Nanobody changes against a deoxynucleoside kinase domain-containing protein

The target was a deoxynucleoside kinase domain-containing protein from a viral metagenome.

Target sequence: MDFSSTRPRIVTIEGNIGAGKTTLINTLKTKYKSRNDVLFLEEPVDVWSTVKQYGKTMLELFYKDPKKYSFAFQIMAYNTRLKMLETAIYNANGIKLIIMERSLDADKNIFAKMLYDDGMMEDCMYQIYLQMSNEGMRKYMADGILWLDVDPNTCKKRIQKRNREGEENISLEYLQKCDSYHKEWLSADTGFVFRIDDTPDWDTLETYLLQN

Starting nanobody, numbered sequentially rather than by an antibody scheme: QVQLVESGGGVVQTGDSLMLSCTVSGHIDGPYSMGWFRQTPRKQREFVAAIGWDGNRAIYGNSVKGRFTVSRDNAKNMVYLRMNSLKPEDTAVYFCAVAVYGGGDGPGGVPEYYWGQGTQVTVSS

The two are predicted to dock like this:
Amino acid sequence: MDFSSTRPRIVTIEGNIGAGKTTLINTLKTKYKSRNDVLFLEEPVDVWSTVKQYGKTMLELFYKDPKKYSFAFQIMAYNTRLKMLETAIYNANGIKLIIMERSLDADKNIFAKMLYDDGMMEDCMYQIYLQMSNEGMRKYMADGILWLDVDPNTCKKRIQKRNREGEENISLEYLQKCDSYHKEWLSADTGFVFRIDDTPDWDTLETYLLQN
Amino acid sequence: QVQLVESGGGVVQTGDSLMLSCTVSGHIDGPYSMGWFRQTPRKQREFVAAIGWDGNRAIYGNSVKGRFTVSRDNAKNMVYLRMNSLKPEDTAVYFCAVAVYGGGDGPGGVPEYYWGQGTQVTVSS
Repeated sequence: MDFSSTRPRIVTIEGNIGAGKTTLINTLKTKYKSRNDVLFLEEPVDVWSTVKQYGKTMLELFYKDPKKYSFAFQIMAYNTRLKMLETAIYNANGIKLIIMERSLDADKNIFAKMLYDDGMMEDCMYQIYLQMSNEGMRKYMADGILWLDVDPNTCKKRIQKRNREGEENISLEYLQKCDSYHKEWLSADTGFVFRIDDTPDWDTLETYLLQN
Repeated sequence: QVQLVESGGGVVQTGDSLMLSCTVSGHIDGPYSMGWFRQTPRKQREFVAAIGWDGNRAIYGNSVKGRFTVSRDNAKNMVYLRMNSLKPEDTAVYFCAVAVYGGGDGPGGVPEYYWGQGTQVTVSS
């Protein structure tokens, strides 16, 4: 029996801060505007703002005291992303492709891992995180990854140009470290990573996105 | 006030090994990661390696993975970079770095970096 299943193909968009994920998503939304079988899932940041203590969001608490709040923030980020994906799959009448900004795997392999490596998450907390995240990955493993492999210098320039609040302190050195985590995760041949280091060949990208 | 002092740089031949060390002095509250960056005259600083607080978890830049090893000794407040199979492309000023979390305003609690003055490594072909 074929268990490749009836669920939509899930492709995630990965890349460093400032790599152009939002631009790629908006381009794909425009390109597929007339299709009713493609669903886009963006980061659930508005849901994150509902978790508060004394008027401060979890994100604010994490920024000010990452040693104390890294585990709680990473659990929230993972769980809200998992719920968003589960809801989308449950309601996927006629949907053939889900395109998702950052995956459950990105939370695990980059951000939670970096915080743990840097001592912002205790060993027992990280073990709990891995148990949870590995279960979610088994259920909802992505079928493909679009990797915006943009060099950290270019990412830094794009961050500076867009001038978002809270990004002025993101150093080139931090972006280079994040890049190394991406490369360690995505360069270990997974067989389904579509690497983009420049403007993609749209016919090739579309074939990758719509396969099966 | 945090100060970082590198040592161990020098001139070596292609294929040689070299050990860099860095002493961190001054007070830093809480855990921090340590690492190495390098810079050639016409390029931005390049990430080489970092090692987490407990000394067991390292991450490497793609160009040095498999050849370089970072380690730390928290009792001495030192970080080391063992560089094996050196290539002319490894010629650079190597900077020790400490990444300290707290007070960051960026996504994910972006750390603040403290730097040494650098040590020159020259690899002859």

All structures and outcomes here came from computation, not from experiment.

In round 1, predicted affinity for Gly102→Arg in the binder's CDR3 went up, and this became the parent sequence. Glycine had grazed target Lys64 and Pro66, and arginine only brushed Tyr63. The pose shifted, however, and binder Trp53 gained a backbone hydrogen bond with target Asp118, so the benefit may have been indirect.

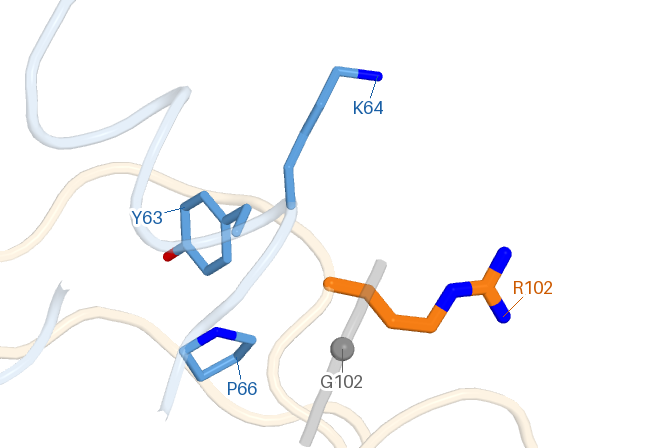
Gly102→Arg, with the old residue in gray, the new one in orange and target Tyr63, Lys64 and Pro66 in blue. Dashes in these pictures mark polar contacts in a single prediction; the description keeps to bonds found in a majority of the models.

When Ala99→Met was made in CDR3 in round 2, modelled affinity fell steeply, and the parent sequence stayed. Alanine had no consistent contact with the target and the variant could not be placed reliably, so the contacts did not explain the loss.

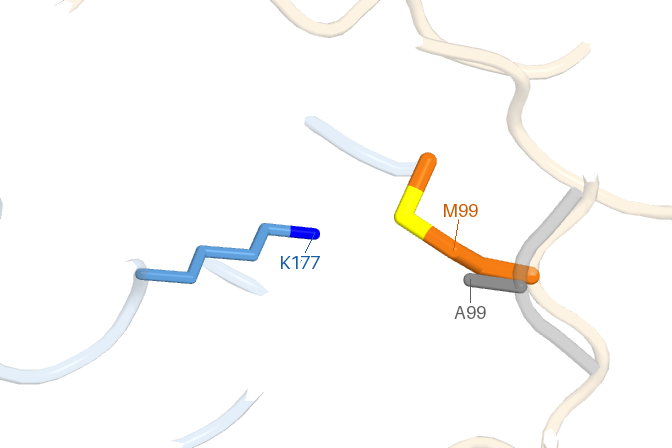
Ala99→Met, shown with target Lys177.

Round 3, Pro107→Arg in CDR3, was a large predicted regression from the parent sequence and was dropped. Proline had rested against target Trp48 and Phe111, its backbone hydrogen bonded to Gln74. Arginine gave no dependable complex, perhaps because a long, charged side chain suited that aromatic surface poorly.

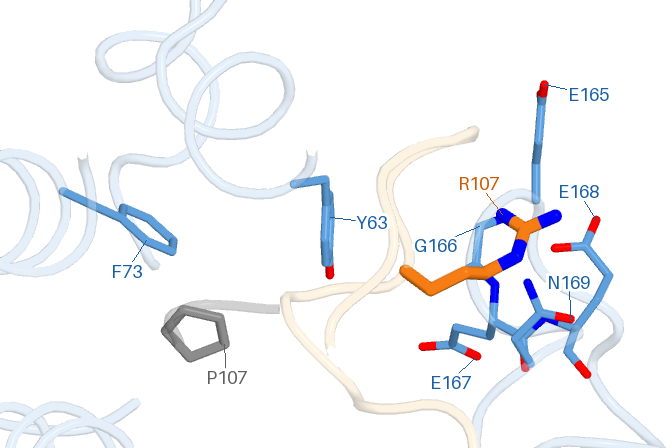
Pro107→Arg laid onto the earlier pose, with target Tyr63, Phe73 and Glu165 through Asn169.

In round 4, Arg57→Lys + Tyr101→Phe was predicted to be strongly affinity-reducing, and neither change was kept. In CDR2, Arg57 had lain against target Tyr116 and Asp117, hydrogen bonding to the Tyr116 backbone and forming a salt bridge with Asp123. In CDR3, Tyr101 had sat among target Phe62, Tyr63, Leu115 and Met120 and hydrogen bonded to Asp118. Conservative as both changes looked, no credible pose emerged, and their effects could not be separated.

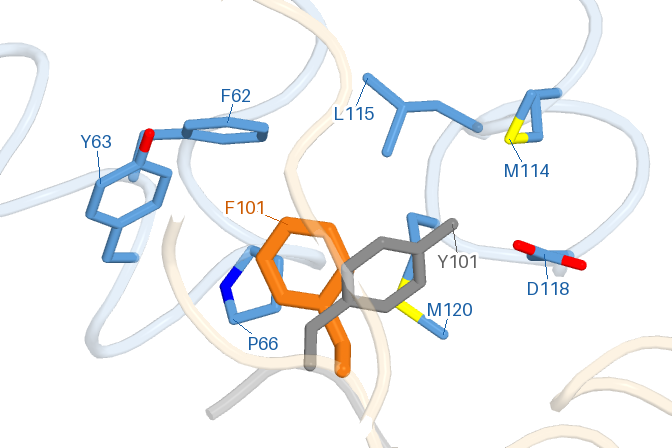
Tyr101→Phe among target Phe62, Tyr63, Leu115, Asp118 and Met120.

For Arg57→Phe in round 5, expected affinity was badly compromised, so arginine stayed. The binding mode became uncertain. A phenyl ring could supply neither the salt bridge to target Asp123 nor a hydrogen bond to the Tyr116 backbone, and was probably a poor match for this acidic patch.

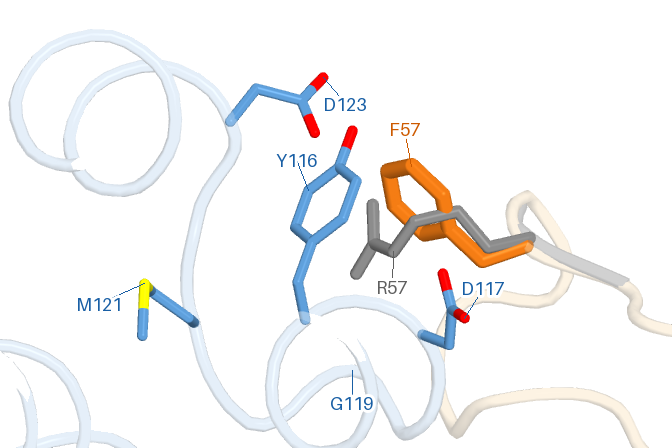
Arg57→Phe laid onto the earlier pose, near target Tyr116, Asp117 and Asp123.

In round 6, the computed affinity of Gly108→Tyr in CDR3 improved over the parent sequence, and the change was carried forward. Glycine had only skimmed a largely hydrophobic area including target Phe62, Phe73 and Phe111. Tyrosine pressed against Trp48, Phe111 and Glu43 and hydrogen bonded to Glu43. Filling that space with a polar-tipped ring apparently outweighed the backbone hydrogen bonds lost at binder Asp105 and Pro107.

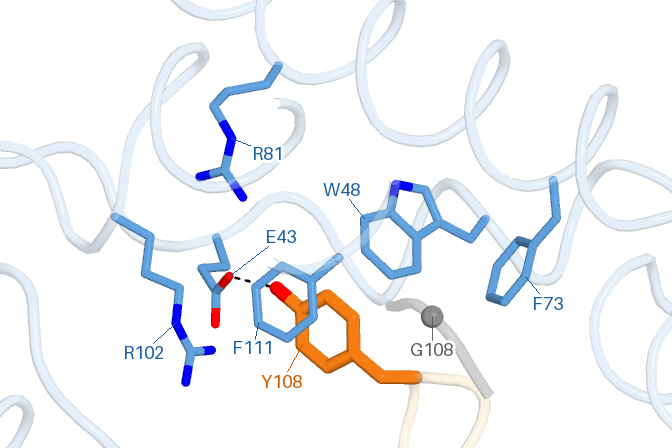
Gly108→Tyr with target Glu43, Trp48, Arg81 and Phe111, the old binder laid onto the new pose.

Predicted affinity for Gly106→Val + Pro107→Gly, in round 7, went down, and this CDR3 pair was discarded. Gly106 had shared a backbone hydrogen bond with target Gly166, whereas valine leaned on Glu167 and Ile170. At position 107, proline's packing against target Val45 and Trp48 faded to a light touch. Either loss, or a floppier loop, could have been responsible.

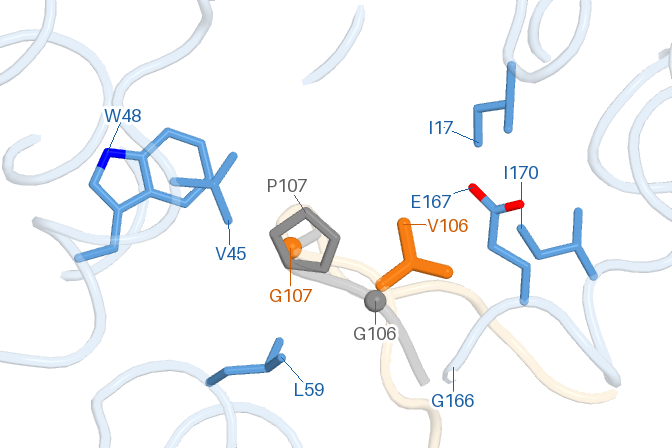
Gly106→Val + Pro107→Gly with target Val45, Trp48, Gly166, Glu167 and Ile170.

When Gly104→Tyr was made in CDR3 in round 8, modelled affinity dropped sharply, and glycine was retained. The ring reached target Leu59, where glycine had just brushed Tyr63. Binder Asp105 found new partners, including the target's own Arg102, but binder Tyr108 lost its hydrogen bond to target Glu43. The added bulk seemed to rearrange the loop at a cost the new contacts did not repay.

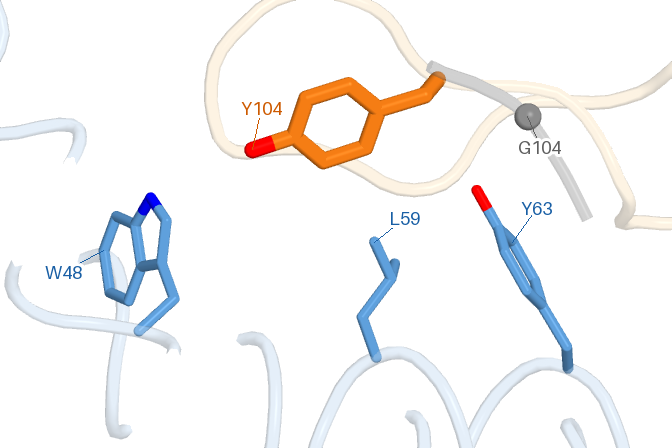
Gly104→Tyr with target Trp48, Leu59 and Tyr63, the old binder laid onto the new pose.

Round 9, Tyr113→Gly near the end of CDR3, was a major predicted step back from the parent sequence and was not kept. The tyrosine had lain against target Glu173 and Tyr174, and without it there was no trustworthy pose. Glycine presumably gave up that packing and may also have loosened the base of the loop.

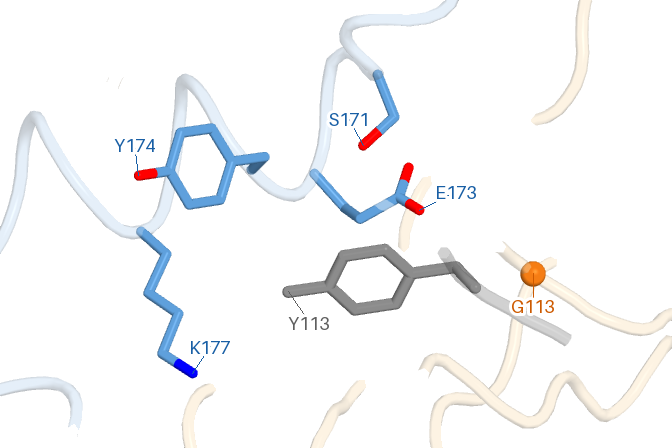
Tyr113→Gly beside target Ser171, Glu173, Tyr174 and Lys177.

In round 10, Ser33→Ala in CDR1 was modelled as an affinity-enhancing change and joined the parent sequence. Serine had both touched and hydrogen bonded to target Asp118; alanine kept only the packing, suggesting that the hydroxyl was dispensable. Elsewhere, binder Arg102 gained contact with target Pro66 and a hydrogen bond to the Lys64 backbone, while binder Pro107 left target Val45 and Trp48. The gain may have come from this wider resettling.

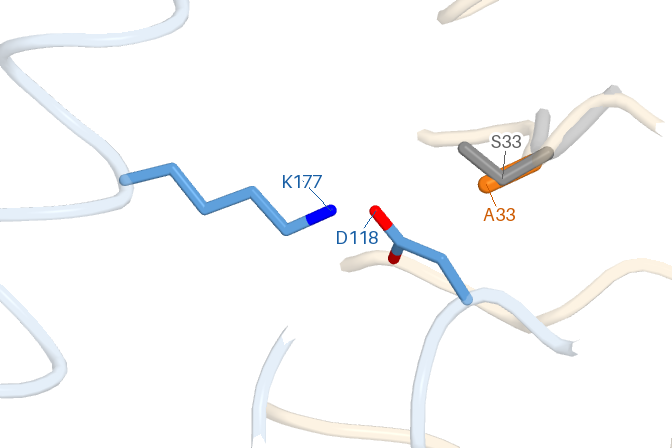
Ser33→Ala next to target Asp118 and Lys177.

For Tyr101→Asn in round 11, predicted affinity was severely compromised, and the parent sequence stood. This CDR3 tyrosine had nestled against target Phe62, Pro66, Leu115 and Met120 while hydrogen bonding to Asp118. The variant had no reliable placement. Asparagine was probably too short and polar to cover that hydrophobic patch.

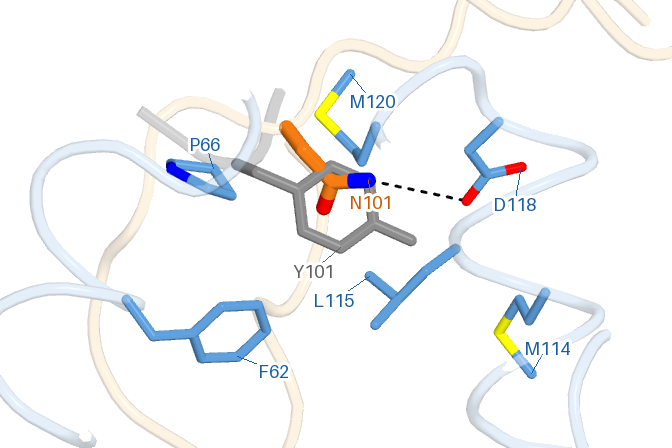
Tyr101→Asn among target Phe62, Pro66, Leu115, Asp118 and Met120.

In round 12, the computed affinity of Tyr108→Phe + Gly109→Lys in CDR3 declined greatly relative to the parent sequence, and both were dropped. Tyr108 had by then been modelled against target Ile17, Glu167 and Ile170, hydrogen bonding to Glu167, while the binder's Gly109 backbone bonded to target Tyr63. No convincing complex remained. The missing hydroxyl, a charge introduced near hydrophobic residues, or both might have been the cause.

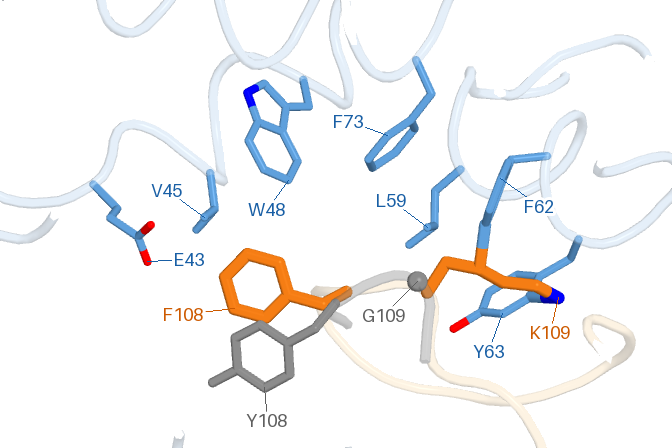
Tyr108→Phe + Gly109→Lys with target Glu43, Trp48, Leu59, Phe62, Tyr63 and Phe73.

Predicted affinity for Arg57→Lys + Pro107→Leu, in round 13, went far down, leaving the parent sequence unchanged. Arg57 had contacted target Tyr116 and Asp117, and Pro107 had touched target Gly166; the variant's pose was too uncertain to read. As in round 4, lysine came with a second change and could not be blamed alone.

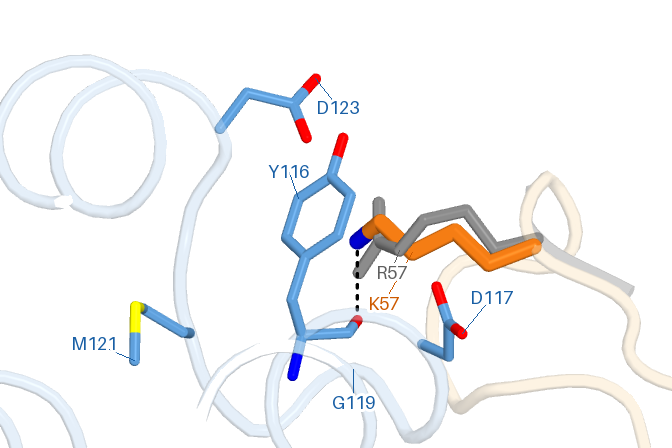
Arg57→Lys near target Tyr116, Asp117 and Asp123.

When Arg57→Asn was made in round 14, expected affinity fell a long way, and arginine again stayed. Asparagine still met target Tyr116 and Asp117 and even added a hydrogen bond to the Tyr116 backbone, so its own contacts did not explain the result. Losing positive charge beside an acidic patch may have mattered. Binder Ile59 also parted from target Asp117, and binder Arg102 from target Lys64 and Pro66.

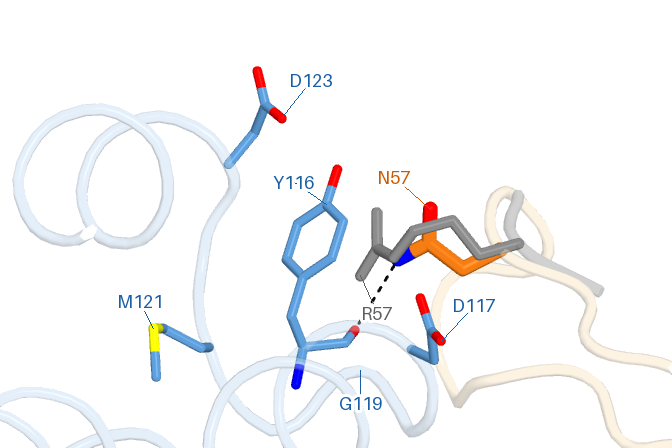
Arg57→Asn near target Tyr116, Asp117 and Asp123.

Round 15, Ala99→Met + Gly109→Pro in CDR3, was a predicted improvement on the parent sequence, and both were carried forward. Methionine, like alanine, made no lasting target contact. Proline traded glycine's backbone hydrogen bond to target Tyr63 for one to Tyr174, and tucked against Leu59, Phe62, Phe73 and Leu115, a natural setting for a compact nonpolar ring. That, and methionine's poor showing in round 2, made proline the likelier contributor, but it was never tested alone.

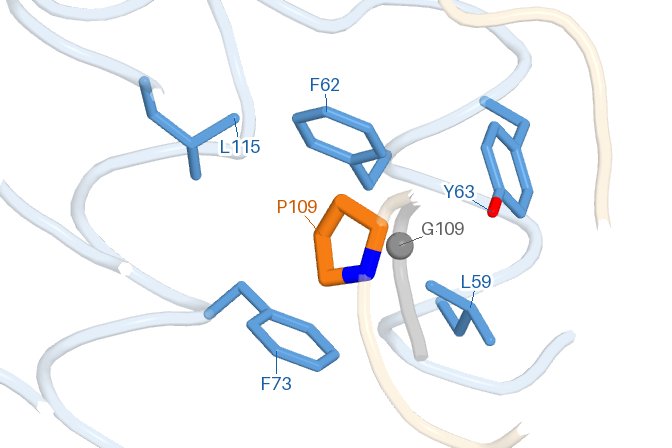
Gly109→Pro among target Leu59, Phe62, Tyr63, Phe73 and Leu115.

In round 16, Gly52→Asn in CDR2 was computed to be a heavily affinity-reducing change and was rejected. Glycine had sat lightly against target Asp117 through Gly119. Asparagine pressed on Asp118, but neighbouring binder Trp53 lost its backbone hydrogen bond with that residue and its contact with target Gly119. A side chain here probably held the backbones apart.

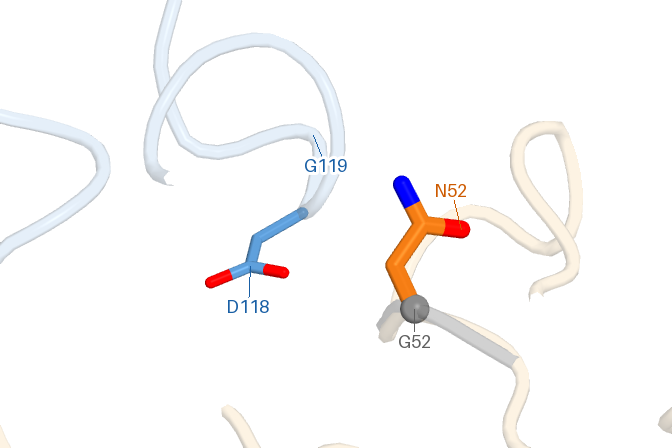
Gly52→Asn with target Asp118 and Gly119, the old binder laid onto the new pose.

For Tyr32→Ile in CDR1, in round 17, modelled affinity was greatly compromised, and tyrosine was retained. It had only grazed target Met120, and isoleucine made no regular contact, a difference too small to explain the drop. The ring may instead have supported the binder's own loops.

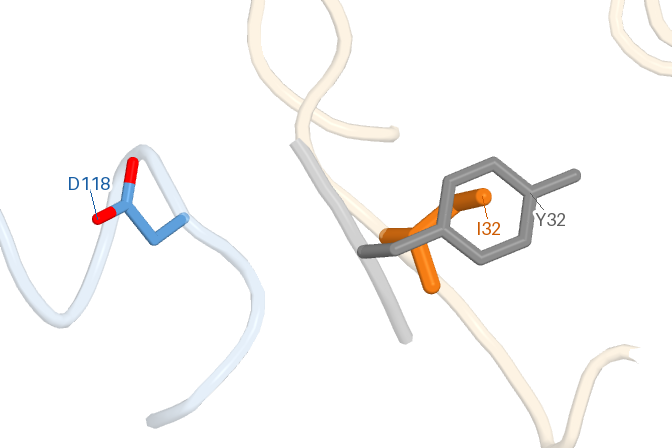
Tyr32→Ile with target Asp118, the old binder laid onto the new pose.

The best design overall was the one from round 15, carrying Ser33→Ala + Ala99→Met + Gly102→Arg + Gly108→Tyr + Gly109→Pro. Its predicted binding was far better than that of the start, and its interface was modelled with confidence.

Final sequence: QVQLVESGGGVVQTGDSLMLSCTVSGHIDGPYAMGWFRQTPRKQREFVAAIGWDGNRAIYGNSVKGRFTVSRDNAKNMVYLRMNSLKPEDTAVYFCAVMVYRGGDGPYPVPEYYWGQGTQVTVSS

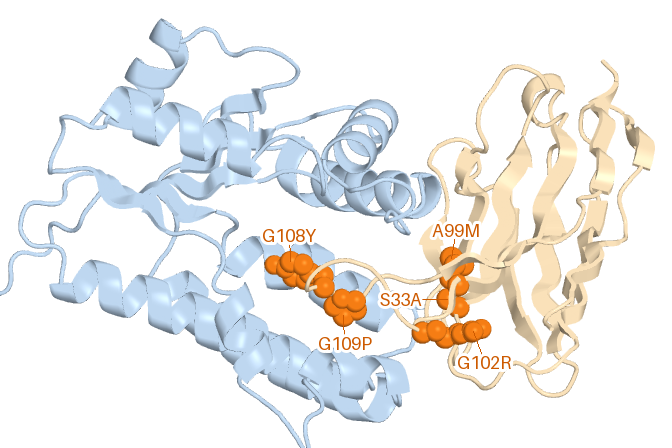
The whole final complex, with the target in pale blue, the binder in pale orange and side chains that differ from the start as orange spheres.

Taken together, the predictions favored a CDR3 that filled the target's hydrophobic surfaces with rings while hydrogen bonding to nearby charged residues. In the final model, binder Tyr101 covered target Phe62, Tyr63, Leu115 and Met120 and bonded to Asp118. Binder Tyr108 lay against target Trp48 and Phe111 and bonded to Glu43 and Arg81. Prolines at binder positions 107 and 109 supplied compact nonpolar packing, and the ring of Tyr113 covered target Glu173 and Tyr174.

Along target Tyr116 to Gly119, the predictions favored arginine at binder position 57 over phenylalanine or asparagine, alanine over serine at 33, and glycine at 52, where the adjacent Trp53 backbone bonded to target Asp118. Binder Arg102 and Tyr32 were also preferred, though neither made a firm contact in the final model.

The things to avoid in the binder, on these predictions, were added bulk at Gly52 or Gly104, arginine at 107, and loss of the aromatic ring at 32, 101 or 113. Lysine at 57 or 109, phenylalanine at 101 or 108, valine at 106, and glycine or leucine at 107 appeared only in losing pairs, so the case against each was weaker.